# Reading a nanobody interface with a histidine phosphatase family protein

The starting design is a 119-residue nanobody that sits against loops and neighboring helices of its target, a histidine phosphatase family protein from Nocardioidaceae. All structures and binding effects here are computed rather than measured.

Target sequence: MTLFLVRHGRPLVDPTRPAAEWELDPTAYDDVWALRVSGRLPELAAWFCSPEPKATQTAQLLTDAGVGILDELREQERDTGWHADFEDCVRRAFADPDTAAAPGWEPIAATRDRLLPAVRRVLDVHGDQDVVLVGHGTAWTLLVAELTGRPPDLARWAEMAMPDVLVVP

Starting nanobody: QVQLQESGGGLVQAGGSLRLSCAASGYTGSFDIMAWYRQAPGKEREFVAAINHDGGTKYADSVKGRFTISRDNAKNTVYLQMNSLKPEDTAVYYCAAWLLDNIGVYVYWGQGTQVTVSS

Folding the sequences together gives this model.
């Protein structure tokens, strides 16, 4: 059993709506399709995704299989007051997990506390097959760190593409 | 160090027109979206208009048909042509620039320019 963590494709930015409601940009469809045909994802797997539209739409392009939607796979909650220092805010969140790194952000520990148990339940139920989860960059960086017992890989986080795949053996 | 600077605000009588400009400095690329917001005293900042890199536009219902957003990508400048101004359009108008990259979404804000519409 191998766990595949897919970051959603490039979202269509909508300045009138929260980021959690943004959809997959139609200009990103070719990039998502390229991932589908790349051979980087398992041919047979259990599929789950974040409820955010950009993630569900990415998942629907990647597979013909049924895709379970898990609310717990949503990104670290952030308000729509966007910050010019966004990268620094994310780095501070990982450095001080119990403290909100910016006004309106949940602490990364709260993200961990909903994300990790849900993923462990999926892995327990599907322990005999590959699992693909479609979601978000900060959530996946956190999840890999927790599952491997290693520090969060913020260099990889900063380089992560849309879409991208992280593999957890 | 992206900086946005608004200009063109001022006092105008109802029914009049103003043209706001917002010039971006400190960035050599093209922003994904440039937008205008406004905030009246005692109210929350509200969306006014946006224009994406392809020229697609979006307007708040309260300004549709009266305001026109446009951009000059060579100058990294966005404009808001405001016609048929009403006293309820009185607010501080803020320019915003949205940039999406691999890390995330960045929003840069200008300092604002006052628009006052007298009856």
């Amino acid at each position: 059993m191998t766990l595949f963590l897919v970051r959603h494709g490039r979202p269509l930015v909508d300045p009138t709506r929260p980021a959690a409601e943004w959809e997959l940009d139609p200009t990103a469809y070719d990039d998502v399709w390229a991932l589908r045909v790349s051979g980087r994802l398992p041919e047979l797997a259990a599929w789950f995704c974040s409820p955010e539209p950009k993630a569900t739409q990415t998942a629907q392009l990647l597979t013909d299989a049924g895709v379970g939607i898990l609310d717990e796979l949503r990104e670290q909650e952030r308000d729509t007051g966007w910050h010019a220092d966004f990268e620094d805010c994310v780095r501070r969140a990982f450095a001080d997990p119990d403290t909100a790194a910016a006004p309106g952000w949940e602490p990364i520990a709260a993200t961990r506390d909903r994300l990790l148990p849900a993923v462990r339940r999926v892995l327990d139920v599907h322990g005999d097959q590959d699992v693909v989860l479609v979601g978000h960059g900060t959530a996946w960086t956190l999840l890999v760190a927790e599952l491997t017992g290693r520090p969060p890989d913020l260099a990889r986080w900063a380089e992560m593409a849309m879409p991208d795949v992280l593999v957890v053996p | 160090q992206v900086q946005l600077q608004e200009s063109g605000g001022g006092l105008v009588q109802a029914g009049g027109s103003l043209r706001l400009s917002c010039a971006a400095s400190g960035y050599t690329g093209s922003f994904d979206i440039m937008a205008w917001y406004r905030q009246a005293p005692g109210k929350e900042r509200e969306f006014v208009a946006a224009i994406n890199h392809d020229g697609g536009t979006k307007y708040a219902d309260s300004v549709k048909g009266r305001f026109t957003i446009s951009r000059d990508n060579a100058k990294n400048t966005v404009y808001l042509q405001m016609n048929s101004l009403k006293p309820e359009d009185t607010a501080v108008y803020y320019c915003a620039a949205w940039l999406l990259d691999n890390i995330g979404v960045y929003v840069y804000w200008g300092q604002g320019t006052q628009v006052t519409v007298s009856s």

Numbering is sequential along each chain, not by an antibody scheme.

The binder's CDR3 supplies much of the interface. Its W98 and L100 lie along the target's R10–P15 loop, while its N102 hydrogen-bonds through the backbone to target R7. Binder I103 nestles among target F86, E87, W157 and A158, and binder V105 and V107 meet target W82. Elsewhere, binder I33 rests on target V13 and P15, and binder D32 and K58 form salt bridges with target R10 and D14, respectively.

## 1. N102R

What is N102R likely to do to binding?

Likely enhance it, and the substitution is carried forward. Arginine keeps the backbone hydrogen bond to target R7 and adds contact with target E159. Its length and positive charge may suit that acidic neighbor.

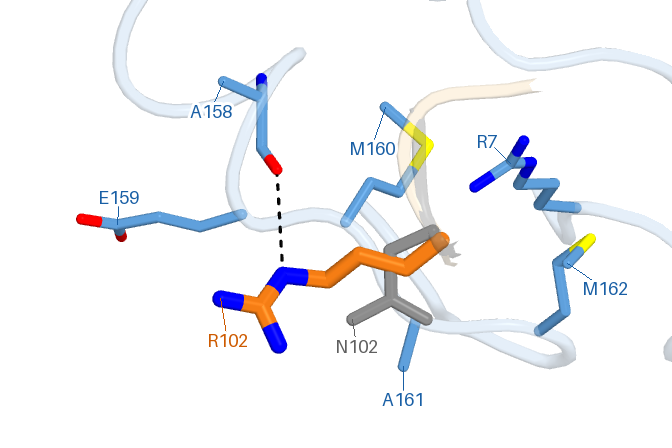
N102R is shown with the old side chain gray, the new one orange, and target residues including R7 and E159 blue. Only one of the repeated predictions is pictured each time, with dashes for its possible hydrogen bonds; the text follows the consensus of the predictions, so the two can differ.

## 2. V107I

How does V107I compare with the best design so far?

It probably underperforms by a wide margin. Valine lies against target W82 and shares a backbone hydrogen bond with target A84. With isoleucine, no reliable bound arrangement emerges, suggesting little room for an extra carbon.

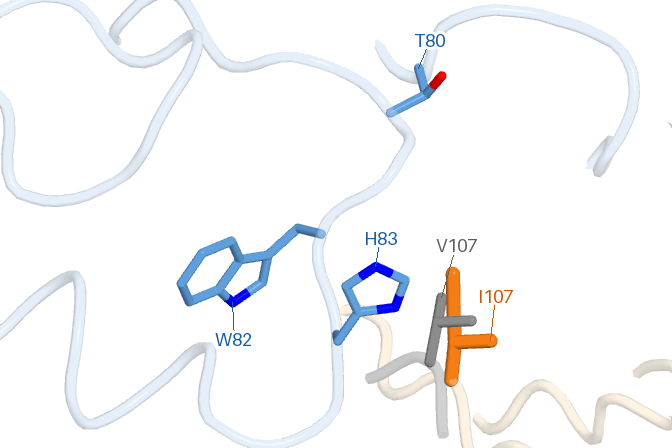
V107I appears beside target T80, W82 and H83.

## 3. I103V

Does I103V damage binding?

It does; predicted binding suffers badly. Isoleucine reaches target F86, E87, W157 and A158, whereas the valine mutant cannot be placed with confidence. Valine is also hydrophobic, so greasiness alone appears insufficient here.

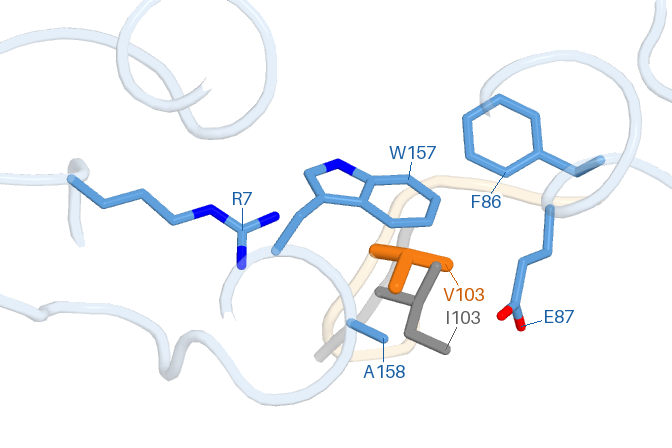
I103V is drawn among target F86, E87, W157 and A158.

## 4. R102Y

Is the R102Y mutant expected to gain or lose affinity?

It is likely to lose a great deal. Arginine's contacts with target R7 and E159 give way to an uncertain placement. A rigid, neutral ring may be a poor substitute for a flexible chain here.

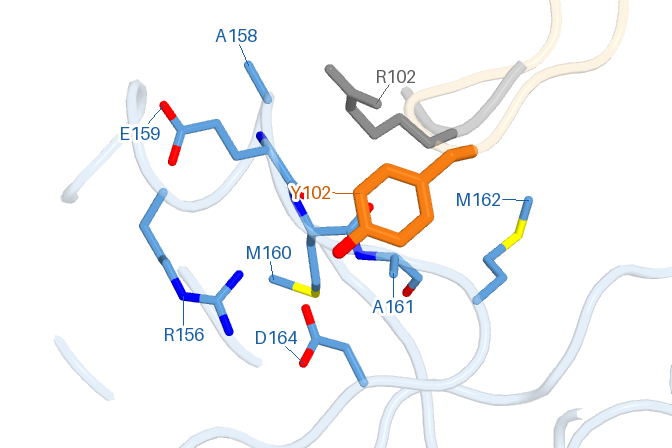
R102Y is laid onto the earlier design's pose, near target E159, M160 and A161.

## 5. R102L and V107Y

Would you keep or drop the mutant combining R102L and V107Y?

Drop it; predicted binding falls sharply. The original residues contact target R7, E159, W82 and A84, but the mutant finds no convincing fit. Tyrosine might crowd target W82, though the two effects cannot be separated.

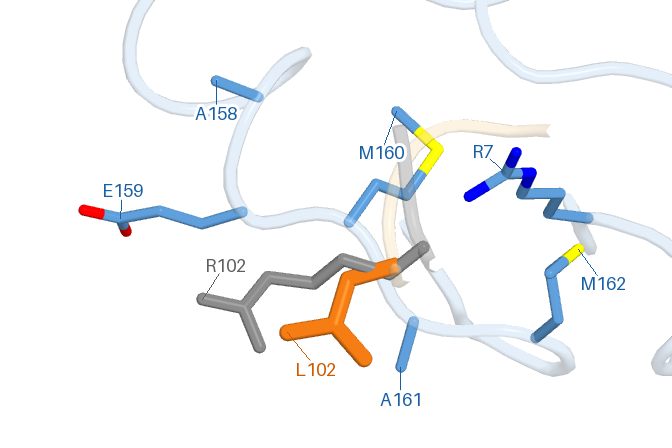
R102L is shown with target R7, E159 and A161.

## 6. R102W and I103G

What are R102W and I103G together likely to do to binding?

Likely diminish it severely. Tryptophan puts a bulky ring near target E159, while glycine removes the side chain that meets target F86 and W157. Either could explain why the modelled complex becomes unreliable.

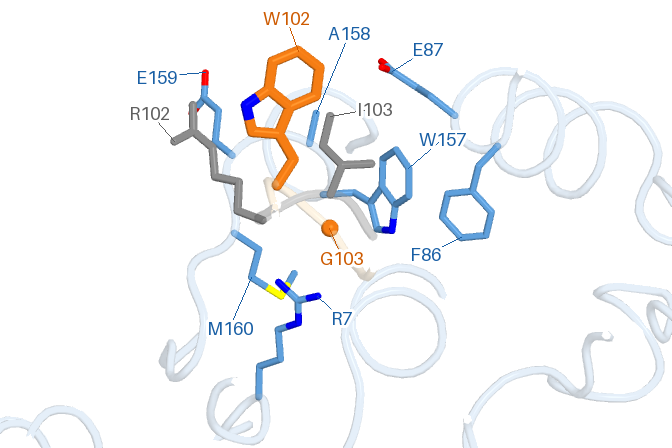
R102W and I103G appear with target R7, F86, W157 and E159.

## 7. A50T

How does A50T measure up to the best design so far?

It probably falls far short. This CDR2 alanine only grazes target P15, yet threonine leaves the binder's placement in doubt. So light a contact explains little, although a branched side chain may not fit.

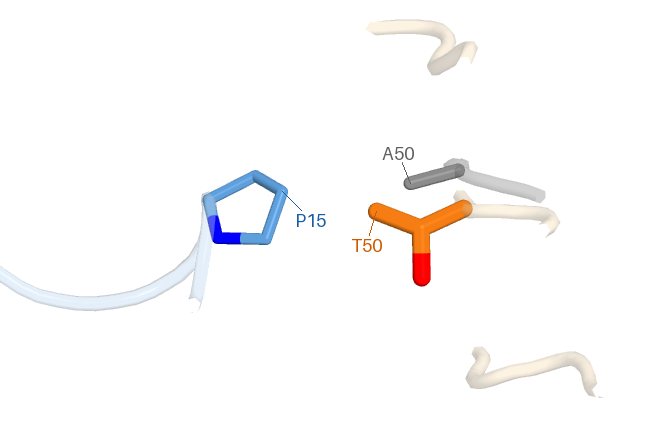
A50T is drawn next to target P15.

## 8. Y106W

Does Y106W harm binding?

It does; modelled binding is much weaker. The CDR3 tyrosine leans on target F86 and E87, and the tryptophan mutant has no dependable bound arrangement. The larger ring system may sit poorly against this helix.

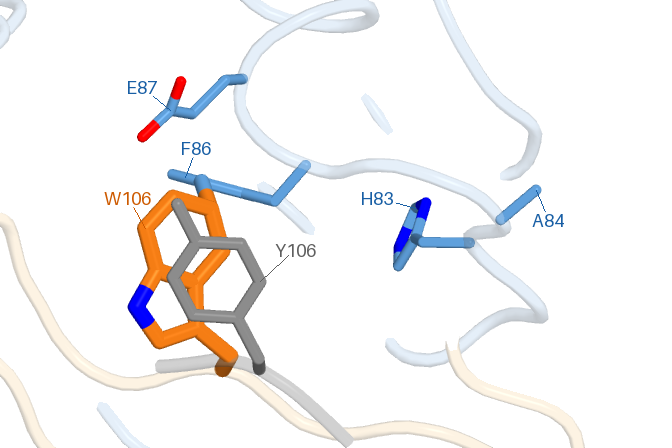
Y106W is shown near target H83, A84, F86 and E87.

## 9. I33V

Is the I33V mutant predicted to gain or lose affinity?

It is predicted to gain greatly, and this mutant becomes the best design so far. The smaller CDR1 side chain still rests on target V13 and P15. Binder D32 gains contact with target V13, and binder H53 gains a hydrogen bond to target D25.

Trimming one carbon may let the binder settle differently against the loop. That apparently outweighs binder D54 approaching the like-charged target D25, and binder Y106 and Y108 losing contact with target F86 and A84.

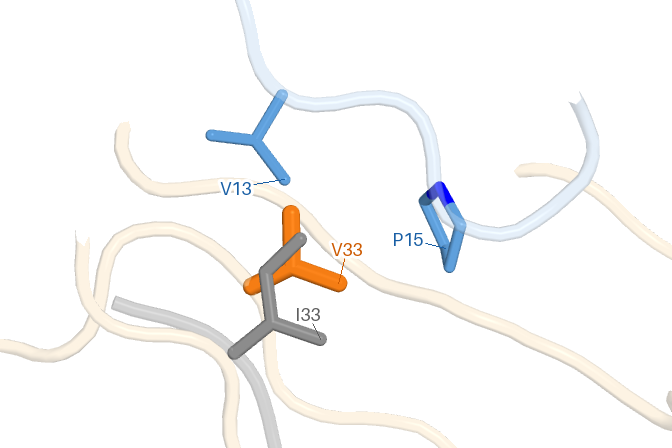
I33V appears against target V13 and P15.

## 10. R102G

Would you keep R102G or drop it?

Drop it; expected binding suffers greatly. The backbone bond to target R7 survives, but contact with target E159 disappears, and a new contact between binder K58 and target T16 does not compensate. Lost packing and a floppier loop are plausible causes.

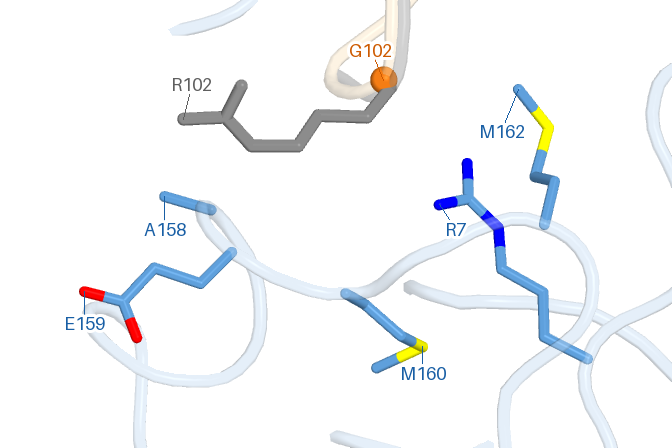
R102G is drawn with target R7, A158 and E159.

## 11. W98F and R102L

What are W98F and R102L likely to do to binding?

Likely enhance it, so both are carried forward. Binder W98 touches target V13, P15 and W22, whereas F98 touches P15 and W82. Leucine preserves the contacts with target R7 and E159 and adds A161. Nonpolar packing may improve, but neither substitution can take sole credit.

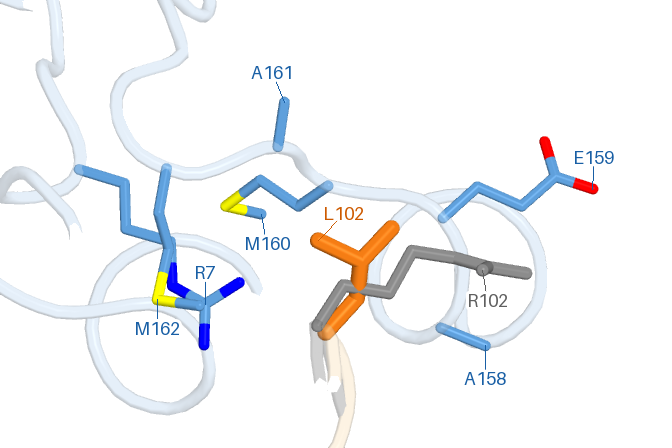
R102L appears beside target R7, E159 and A161.

## 12. V33I and L102P

How does V33I with L102P compare with the best design so far?

It probably does far worse, and its position on the target is uncertain. Isoleucine restores the less favored bulk beside target V13 and P15. Proline constrains the backbone and lacks an amide hydrogen, which could disturb the bond to target R7.

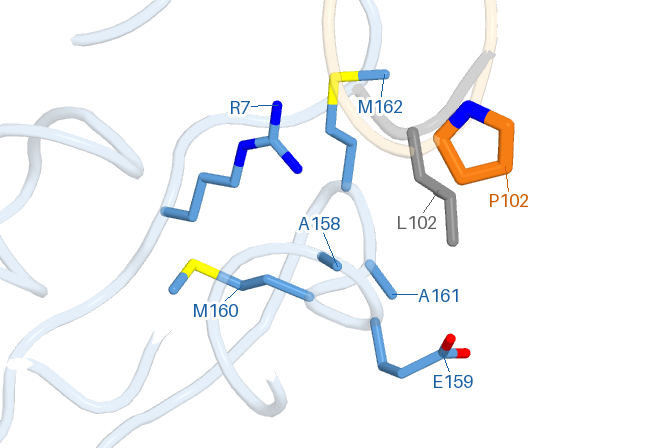
L102P is shown near target R7, E159 and A161.

## 13. I103M

Does I103M impair binding?

It does; predicted binding drops steeply. Methionine retains contact with target E87, W157 and A158 but loses F86. Its flexible, unbranched chain may fit less snugly, so the missing contact need not be the whole explanation.

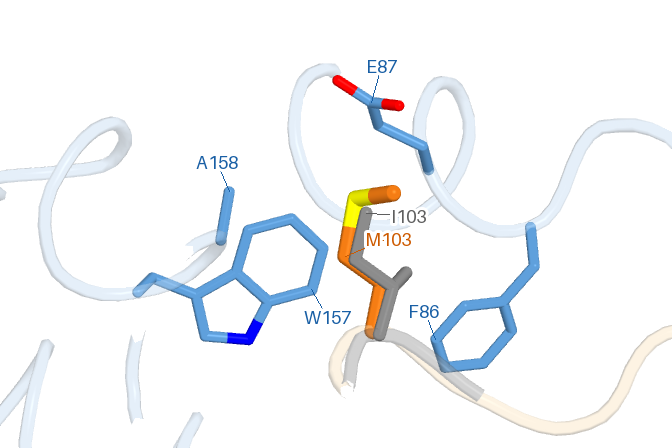
I103M is drawn among target F86, E87, W157 and A158.

## 14. L102K and V107Y

Is a mutant with L102K and V107Y expected to gain or lose affinity?

It is likely to lose heavily. Lysine keeps the contacts with target R7 and E159 but gives up A161. Tyrosine merely skims target W82, H83 and A84, where valine sits against W82. Both changes may loosen packing.

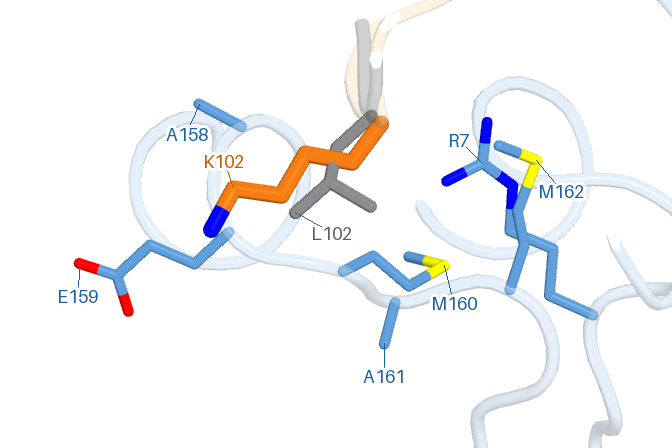
L102K appears with target R7, E159 and A161.

## 15. N52P and L102F

Would you keep or drop N52P paired with L102F?

Drop the pair; computed binding is far poorer. Binder position 52 loses its faint touch on target L12, and neighboring binder H53 loses its bond to target D25, perhaps because proline reshapes CDR2. Phenylalanine retains target R7 and A161 but trades E159 for M160. Either substitution could be responsible.

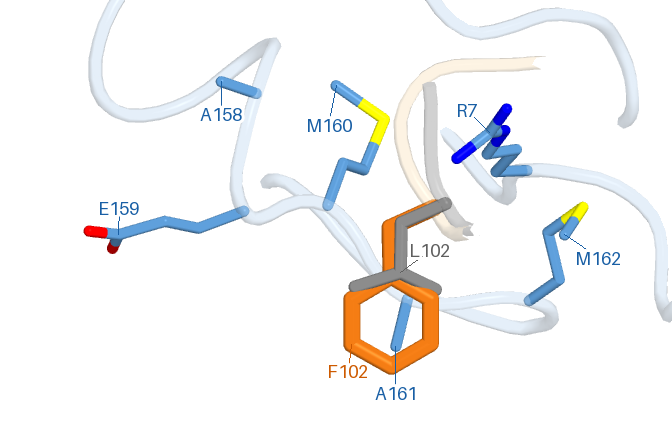
L102F is shown beside target R7, M160 and A161.

## 16. L102R and I103T

What are L102R and I103T likely to do to binding?

Likely very little, so the best design so far stands. Arginine loses target A161 but adds a hydrogen bond to the backbone of target E159. Threonine keeps target W157 and A158 while losing F86 and E87, and binder V105 gains contact with target V13. Gains and losses may cancel, though the contacts do not explain why threonine is tolerated here when the similarly shaped valine fares badly.

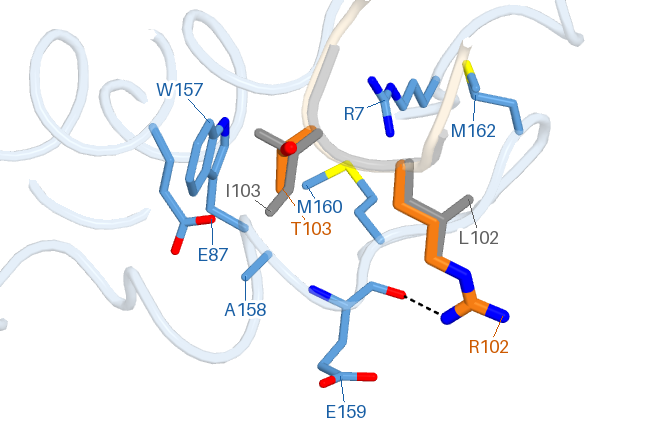
L102R and I103T are drawn with target R7, W157, A158 and E159.

## 17. L100H and G104P

How does L100H with G104P compare with the best design so far?

It probably underperforms badly, with no trustworthy bound structure. Leucine contacts target R10, P11, V13 and M162, while glycine just brushes target F86. Polar histidine may suit leucine's largely nonpolar surroundings poorly, or proline may distort CDR3.

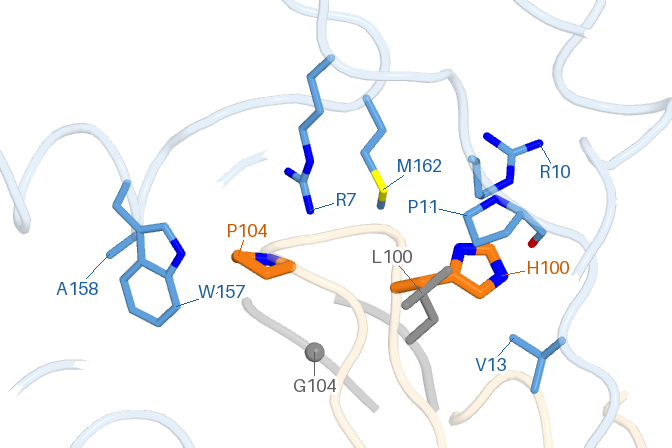
L100H and G104P appear with target R10, P11, V13 and M162.

## What this target wants from a binder

The best design overall is mutant 11, which differs from the start by I33V, W98F and N102L and is predicted to bind far better.

Final nanobody: QVQLQESGGGLVQAGGSLRLSCAASGYTGSFDVMAWYRQAPGKEREFVAAINHDGGTKYADSVKGRFTISRDNAKNTVYLQMNSLKPEDTAVYYCAAFLLDLIGVYVYWGQGTQVTVSS

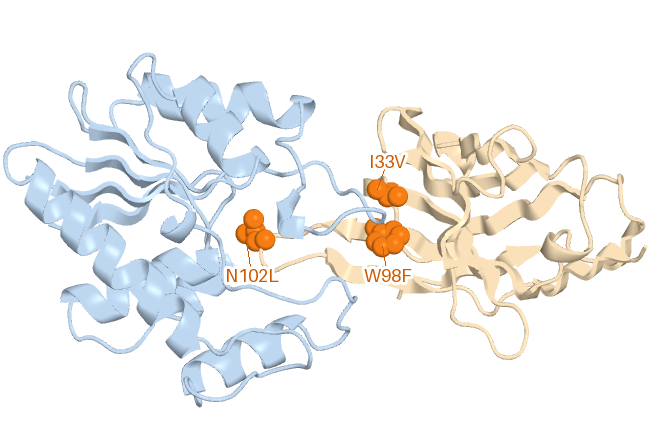
The final complex shows the target in pale blue, the binder in pale orange, and side chains that differ from the start as orange spheres.

The predictions favor closely sized hydrophobic side chains along the target's R10–P15 loop, supplied by binder V33, F98 and L100. The clearest preference is for valine over isoleucine at 33, while F98 is supported only together with L102. Binder F47 rests on target T16, and binder H53 and K58 provide polar links to target D25 and D14.

Further along CDR3, the predictions favor leucine or arginine at 102, with the backbone bonded to target R7 and the side chain against target E159. Isoleucine suits 103, beside target W157 and A158, with threonine tolerated in the company of L102R. Compact valines at 105 and 107 cover target W82.

They argue against extra bulk at binder positions 50, 106 and 107, glycine or tyrosine at 102, and valine or methionine at 103. Mutants with other aromatic rings at 102, histidine at 100 or a new proline also fare poorly, though each carries a second substitution. Even a one-carbon change can greatly shift predicted binding to this target.